Substitutions in a nanobody against a Blautia obeum leucine-rich repeat protein

The target was a leucine-rich repeat domain-containing protein from Blautia obeum, possibly a single domain of it.

Target sequence: MSSVKVGRSVRLIGKQCFYGCKKLRTLNIQSPGLSQKYTGSNAFKGTPAKMKVYVPRKQAKNYKKLFLKRGMRKTVTFKGIR

Starting nanobody, numbered sequentially along the chain: QVQLVESGGGLVQAGDSLRLSCAASGRTFSLPFMAWFRQAPGKEREFVAAINRSGEIEYYADSVRGRFTISKDNAKNTVNLRMNSLKSEDTAIYYCAAATRPLGGRVFEARNYDYWGQGTQVTVSS

Here is the predicted structure of the unmutated complex.
């Protein structure tokens, strides 16, 4: 089982960036600057149904919507962090 | 042709910290991923941490999350692993590795890395 940290300065997540990360348990998104324009197709396709996704609290609703459009399973847990 | 050289291993007590460094040299054009793996006696080589080219996306085995921090100095082509709160279970030979292609979900698997260092021993006594 594994985890990923996306740093505060990240604005671009490439096409298929986390594609097929089946052992990914925890995804810590510290960046508040992600957007639909700069988040690539299928970036989260093939990630597990049970995953904990930590996001900046202010972005939680927008990021959930975005990540689902990029292949994340709707069954994952989103938690806001500061 | 890329050469990787690890340094910083040693013998420490449980609870101590260590910092490993990996220097990359040779044809080092844009390595998309650099990583640390470790191998304890009698066990398979296992993933510890990886970092992407920019140094802004960090990957960790859950066994080290929150205790180990990977970082990258792009100016020096070095990757560091700061290991805090060491446990006897962390005792292993630590290997630096580099991939020449984007890996996606294959970042966690040793077979997908093209270059390897010789390893540095970390021993944590209780």
């Amino acid at each position: 089982m594994s985890s990923v940290k996306v740093g505060r300065s990240v604005r671009l997540i490439g096409k298929q960036c986390f594609y097929g990360c089946k052992k990914l348990r925890t995804l810590n998104i510290q960046s508040p600057g992600l957007s639909q324009k700069y988040t690539g197709s299928n970036a989260f396709k093939g990630t597990p149904a049970k995953m904990k996704v930590y996001v900046p609290r202010k972005q939680a609703k927008n990021y959930k919507k975005l990540f689902l459009k990029r292949g994340m399973r709707k069954t994952v847990t989103f938690k806001g962090i500061r | 042709q890329v050469q990787l050289v690890e340094s910083g291993g040693g013998l420490v007590q449980a609870g101590d910290s260590l910092r490993l460094s990996c220097a990359a040299s040779g044809r080092t054009f844009s390595l998309p991923f650099m990583a640390w793996f470790r191998q304890a006696p009698g066990k398979e080589r296992e993933f510890v941490a990886a970092i992407n080219r920019s140094g802004e996306i960090e990957y960790y085995a859950d066994s080290v999350r929150g205790r180990f921090t990977i970082s990258k100095d792009n100016a020096k082509n070095t990757v560091n692993l700061r290991m805090n709160s060491l446990k006897s279970e962390d005792t292993a030979i630590y290997y630096c590795a580099a991939a020449t292609r984007p890996l996606g979900g294959r970042v966690f698997e040793a077979r997908n890395y093209d270059y390897w260092g010789q390893g540095t021993q970390v021993t944590v006594s209780s």

Nothing was measured experimentally; all structures and binding effects were computational predictions.

For the first candidate, Tyr59Leu in the binder's CDR2, predicted affinity fell sharply relative to the starting design, the initial incumbent. Tyr59 had rested against the target's Val4 and Phe18, whereas the leucine variant could not be placed reliably. Leucine is hydrophobic too, so the site may have needed the reach or flat face of a ring.

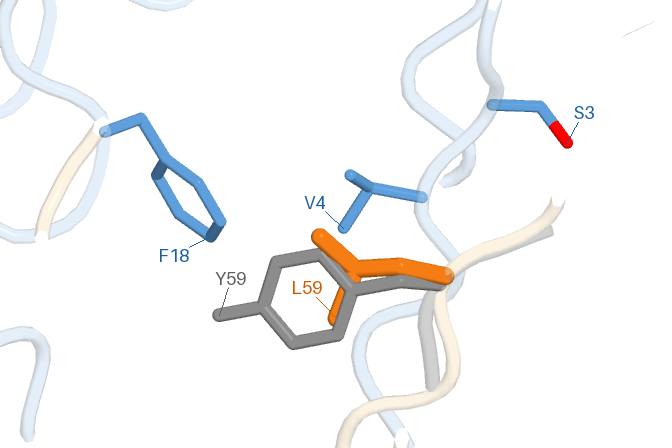
Tyr59Leu near target Ser3, Val4 and Phe18, with the old side chain gray, the new one orange and target residues blue. These views use one predicted model apiece and draw its polar contacts as dashes; the text counts only contacts that most of the models share.

The candidate combining Ile57Leu, Tyr59Ser, Gly104Asn and Phe108Tyr was predicted to underperform the incumbent badly, and no dependable complex emerged. Binder Ile57 had shared the target's Phe18 with Tyr59. In CDR3, Gly104 had only grazed the target's Gln16 to Cys21 loop, and Phe108 had met its Ser2 and Cys21. Losing the ring at 59 was a plausible cause, though not separable from the rest.

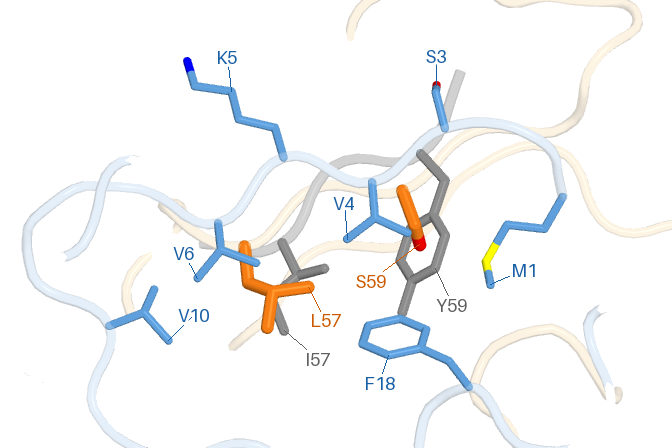
Ile57Leu and Tyr59Ser among target residues including Val4, Val6 and Phe18.

Glu56Phe, Ile57Leu, Gly105Met and Phe108His together probably made a much worse binder. Its placement on the target was uncertain. Binder Glu56 had formed a backbone hydrogen bond with target Gly7 while lying against Ser9 and Val10, and binder Gly105 had formed another with target Tyr19. Added bulk at either site, or altered hydrophobic contacts at 57 and 108, could have been responsible.

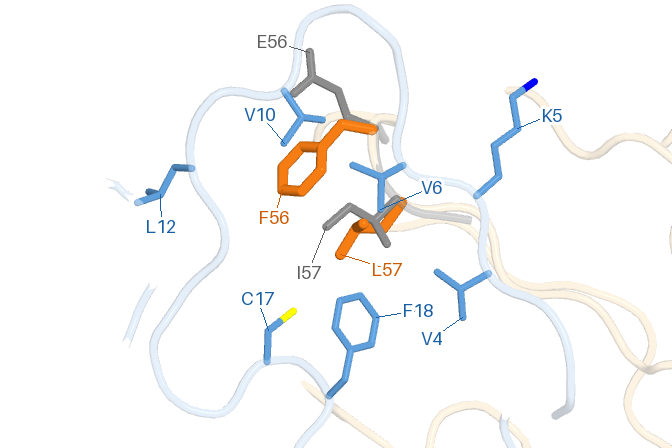
Glu56Phe and Ile57Leu with target residues including Val6, Val10 and Phe18.

Gly105Phe alone lowered predicted affinity substantially. The new ring reached the target's Cys21, but the backbone bond to its Tyr19 disappeared, and binder Ile57 and Tyr59 both lost target Phe18. Glycine had presumably allowed a close approach that the large ring prevented.

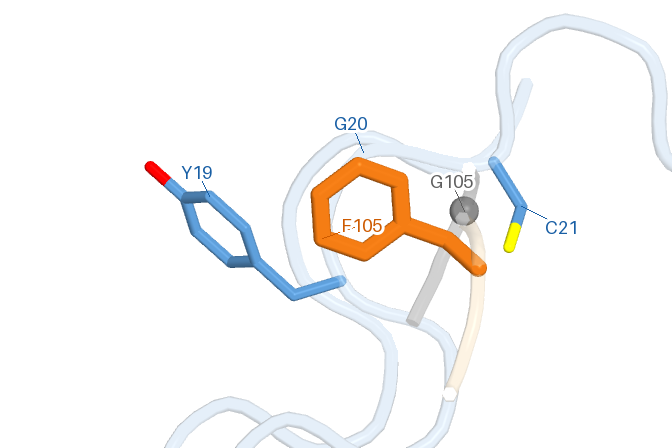
Gly105Phe beside target Tyr19, Gly20 and Cys21.

Phe108Ile likely disfavored complex formation. Isoleucine touched the target's Met1 instead of its Ser2 and Cys21, and the contacts around the target's N-terminus rearranged. Binder Tyr59 gained Met1, Tyr60 and Asp62 hydrogen-bonded to Ser2, and Asp62 let go of Met1. Binder Ile57 also lost target Phe18. The shorter, branched side chain apparently filled this space less well than a ring.

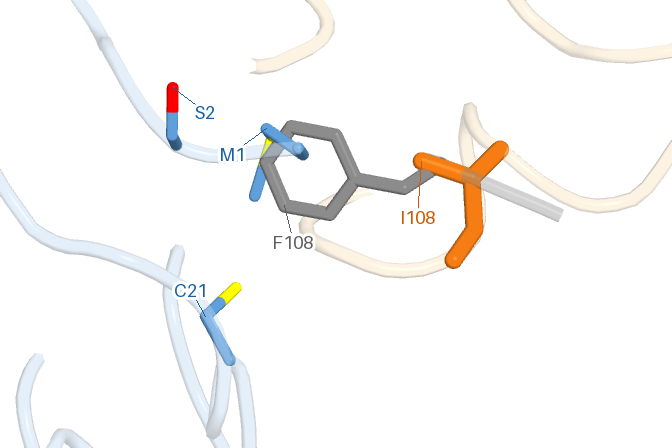
Phe108Ile with target Met1, Ser2 and Cys21.

For the Arg106Ala candidate, predicted affinity rose, and it became the incumbent. Neither residue at this CDR3 position held a steady contact with the target, so contacts did not explain the gain. Removing a long, positive side chain may have helped against a target rich in lysine and arginine, or may have let the loop settle.

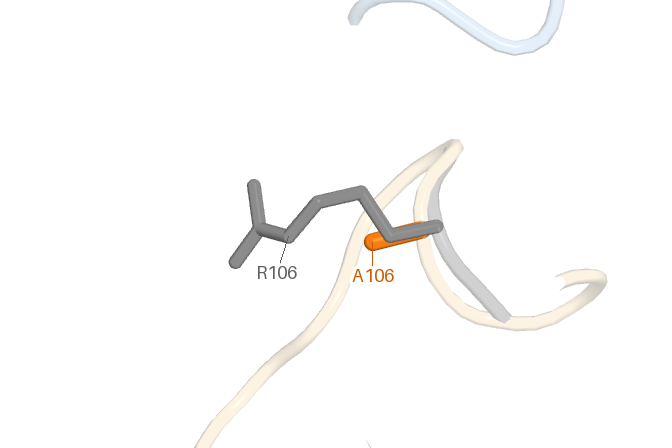
Arg106Ala, with no target residue close enough to be drawn.

With Glu56Thr, Ile57Tyr, Tyr59Phe and Gly105Gln, the modelled binder fell far short of the new incumbent and had no well-defined position on the target. In the incumbent, Glu56 had hydrogen-bonded to target Gly7 and Ser9, Ile57 had lain against Val6 and Phe18, and Tyr59 and Gly105 had kept their original partners. The ring retained at 59 did not suffice, although the other substitutions obscured whether its hydroxyl mattered.

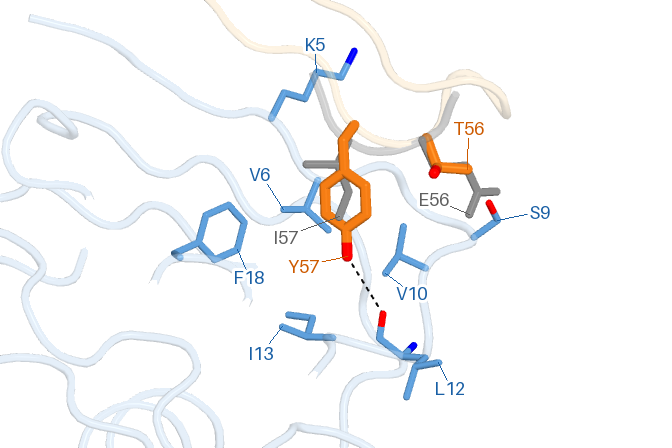
Ile57Tyr and Glu56Thr near target residues including Val6, Ser9, Val10 and Phe18.

Ile57Phe by itself probably gave a far weaker binder. Phenylalanine kept the target's Val6 and Phe18 and added Val10, a reasonable match to that hydrophobic patch. However, binder Tyr59 lost Phe18, and Gly105 lost its backbone bond to target Tyr19. In this background, the larger side chain seemed to fit at its neighbors' expense.

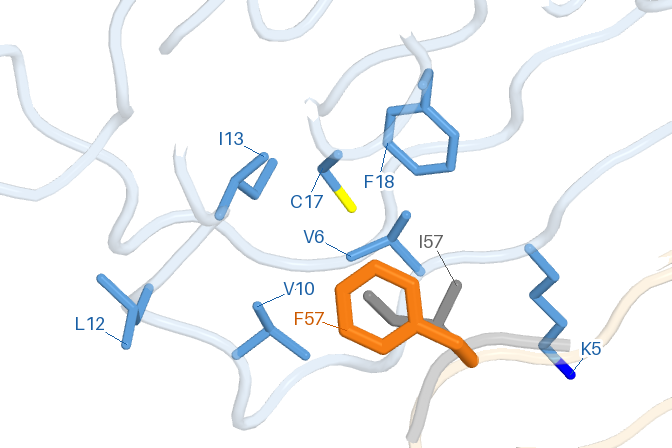
Ile57Phe amid target residues including Val6, Val10 and Phe18.

Gly105Pro also cut predicted affinity steeply. Proline lay against the target's Tyr19, Gly20 and Cys21, but the backbone bond to Tyr19 was gone, as was binder Ile57's contact with target Phe18. Proline restricts the backbone and has no amide hydrogen to donate, and either property might have disturbed this version of the loop.

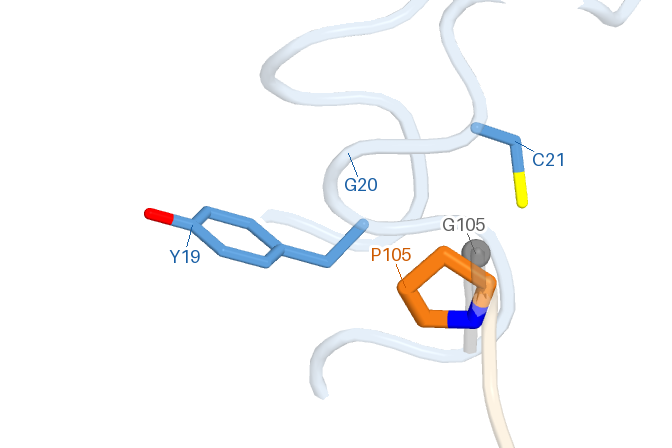
Gly105Pro alongside target Tyr19, Gly20 and Cys21.

Phe108Ile, now on the Ala106 background, likely disfavored complex formation, and strongly so. Isoleucine again exchanged the target's Ser2 and Cys21 for Met1, with much the same rearrangement of binder Tyr59, Tyr60 and Asp62. This time Ile57 kept target Phe18, which suggested that the penalty had more to do with losing the ring at 108.

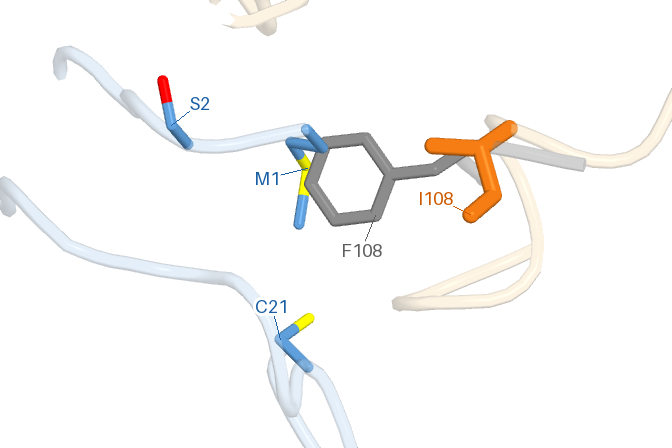
Phe108Ile in the Ala106 background, with target Met1, Ser2 and Cys21.

For the candidate carrying Ile57Phe, Gly104Arg, Gly105Pro and Val107Gln, predicted affinity rose, and all four substitutions were carried forward. Phe57 again covered the target's Val6, Val10 and Phe18, but Pro105 now sat against Met1, Phe18 and Cys21. Arg104 only brushed target Gln16 and Cys17, and position 107 had no steady contact before or after. Binder Phe47 and Tyr59 gained target Met1, and Tyr60 gained a backbone bond to Ser2, while Tyr59 gave up Phe18 and Asp62 gave up Met1.

Phe57 and Pro105 had each been strongly unfavorable alone on the same background, so their effects depended on the accompanying substitutions. One reading was that Pro105 took over the contact with target Phe18 that Tyr59 lost when Phe57 arrived. Arg104 or Gln107 might equally have reshaped the loop, and no single substitution could be credited.

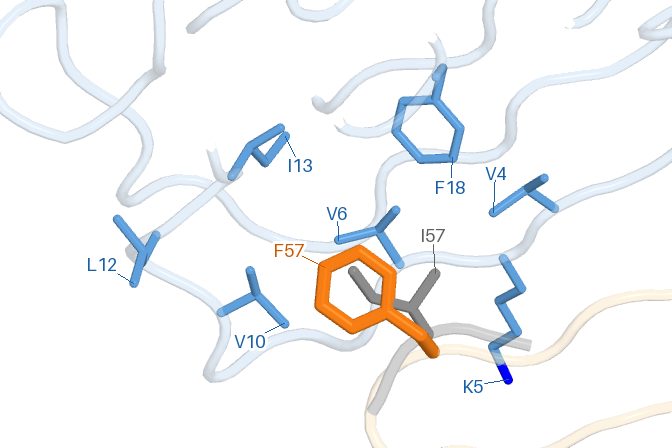
Ile57Phe with target residues including Val4, Val6, Val10 and Phe18.

The combination of Glu56Trp, Phe57Asp, Tyr59Ala and Arg104Gln was predicted to perform far below that incumbent, with no credible binding arrangement. Aspartate put a charge where Phe57 had covered hydrophobic side chains, and alanine removed the ring that had met target Met1 and Val4. Either could have been costly, though the changes at 56, beside target Gly7 and Val10, and at the lightly engaged 104 could not be excluded.

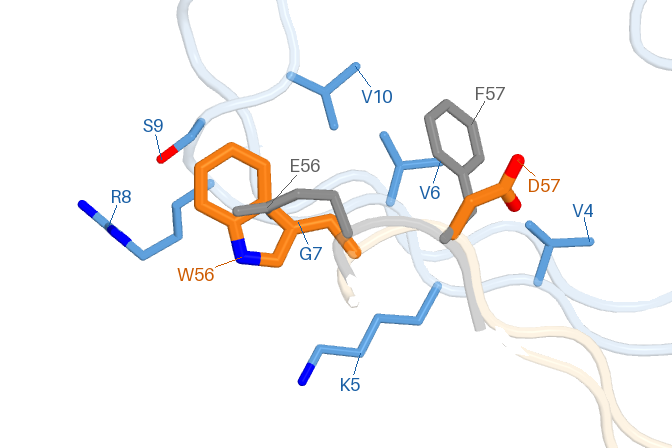
Glu56Trp and Phe57Asp overlaid on the incumbent's pose, with target Val4 through Val10.

Phe33Ile, in CDR1, probably made a better binder, and this candidate became the incumbent. Neither side chain touched the target steadily, but binder Arg104 now settled against target Gln16. The effect was presumably indirect, perhaps because the smaller residue left CDR3 room to adjust.

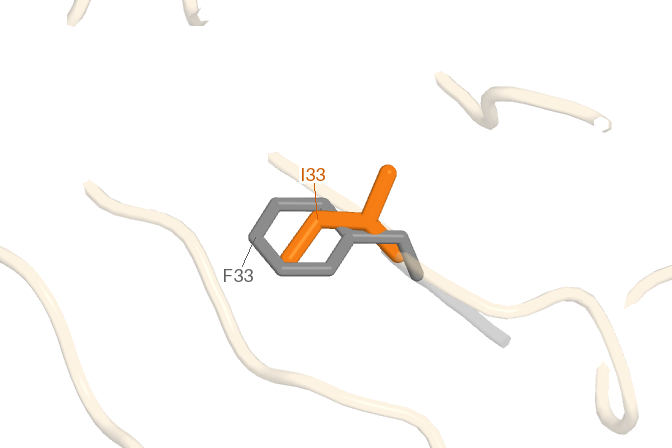
Phe33Ile, with no target residue within drawing distance.

Asn52Ser, Arg104Gly, Ala106Ser and Ala110Pro together lowered predicted affinity greatly and left the binding mode unresolved. Binder Arg104 had lain against target Gln16 and hydrogen-bonded to its backbone, which a glycine could not do through a side chain. Ala106 had only skimmed target Tyr19 to Cys21, and Asn52 and Ala110 had no steady contacts. Loss of the arginine or a change in loop shape could have explained the result.

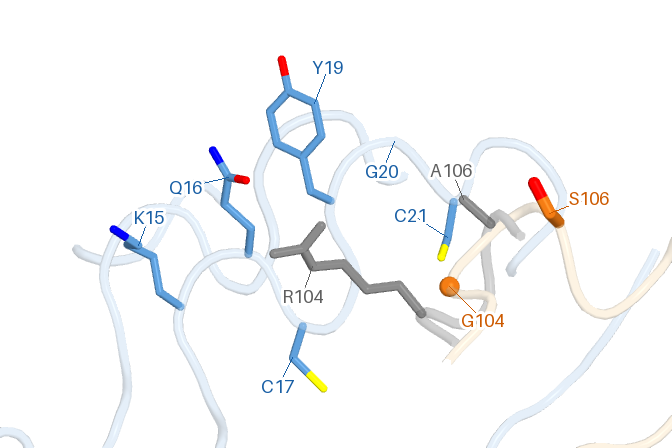
Arg104Gly and Ala106Ser near target Lys15, Gln16, Cys17 and Tyr19 through Cys21.

Phe57Lys likely disfavored complex formation severely, and no trustworthy pose was obtained. It replaced the ring covering target Val6, Val10 and Phe18 with a flexible, charged side chain. As a lone substitution, it was the clearest sign that this patch needed a hydrophobic partner.

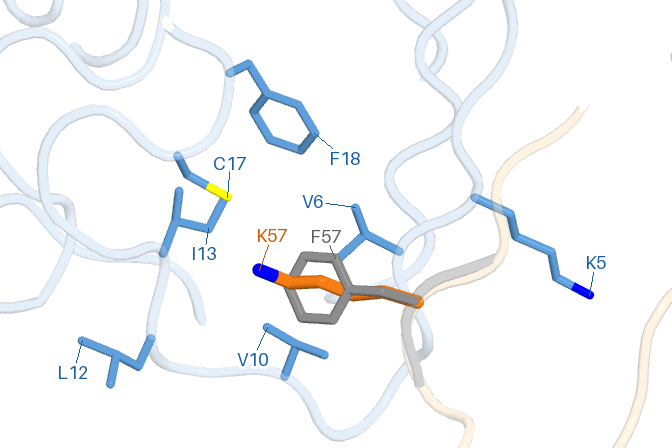
Phe57Lys superimposed on the incumbent's pose, among target residues including Val6, Val10 and Phe18.

For the Glu56Arg, Glu58Gly, Tyr59Ile and Pro105Asn candidate, predicted affinity fell heavily, and the complex could not be modelled with confidence. Binder Glu58 had held target Lys5 through a backbone bond, side-chain contact and a salt bridge. Glycine removed that side chain, while arginine at 56 added positive charge nearby. Positions 59 and 105 also lost the rings that had flanked target Met1, so several causes were possible.

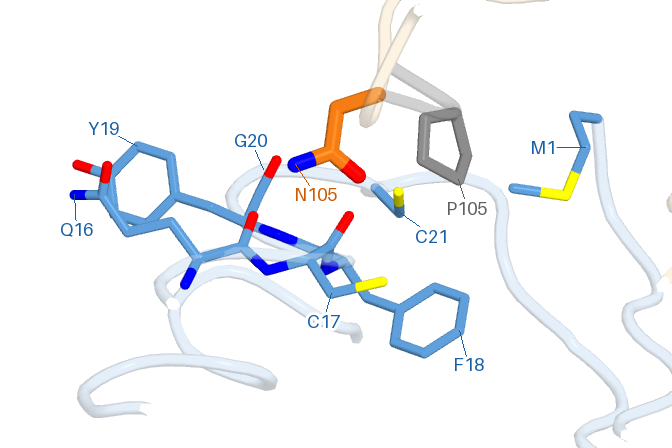
Pro105Asn laid onto the incumbent's pose, with target Met1 and Gln16 through Cys21.

The best design overall was therefore the Phe33Ile candidate, which also carried Ile57Phe, Gly104Arg, Gly105Pro, Arg106Ala and Val107Gln. It was predicted to bind far better than the start, with a confidently modelled interface.

Final sequence: QVQLVESGGGLVQAGDSLRLSCAASGRTFSLPIMAWFRQAPGKEREFVAAINRSGEFEYYADSVRGRFTISKDNAKNTVNLRMNSLKSEDTAIYYCAAATRPLRPAQFEARNYDYWGQGTQVTVSS

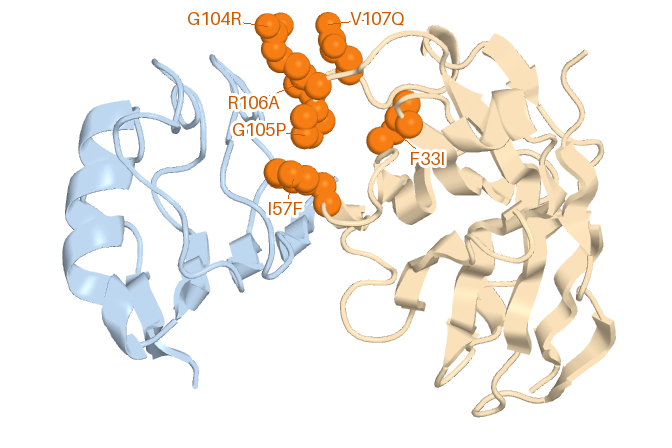
The final complex, with the target pale blue, the binder pale orange and side chains differing from the start as orange spheres.

The predictions favored a binder that paired along the target's N-terminal strand. Backbone bonds joined binder Glu56 to target Gly7, Glu58 to Lys5, and Tyr60 to Ser2 and Ser3. Acidic side chains complemented the target's positive charges, Glu58 at Lys5 and Asp62 at Arg25, although neither was tested alone and binder Arg65 also lay close to Arg25.

Around that strand, the models favored a hydrophobic residue at binder position 57 over target Val6, Val10 and Phe18, tyrosine at 59 against Met1 and Val4, and phenylalanine at 108 against Met1, joined by Phe47. Phe57 and Pro105 were favored only as part of the set with Arg104, which came to engage target Gln16, and Gln107. Away from steady contact, the smaller Ile33 and Ala106 were preferred. The predictions argued against charge at 57, nonaromatic replacements at 59 or 108, a bulky ring at 105, and introducing Phe57 or Pro105 alone.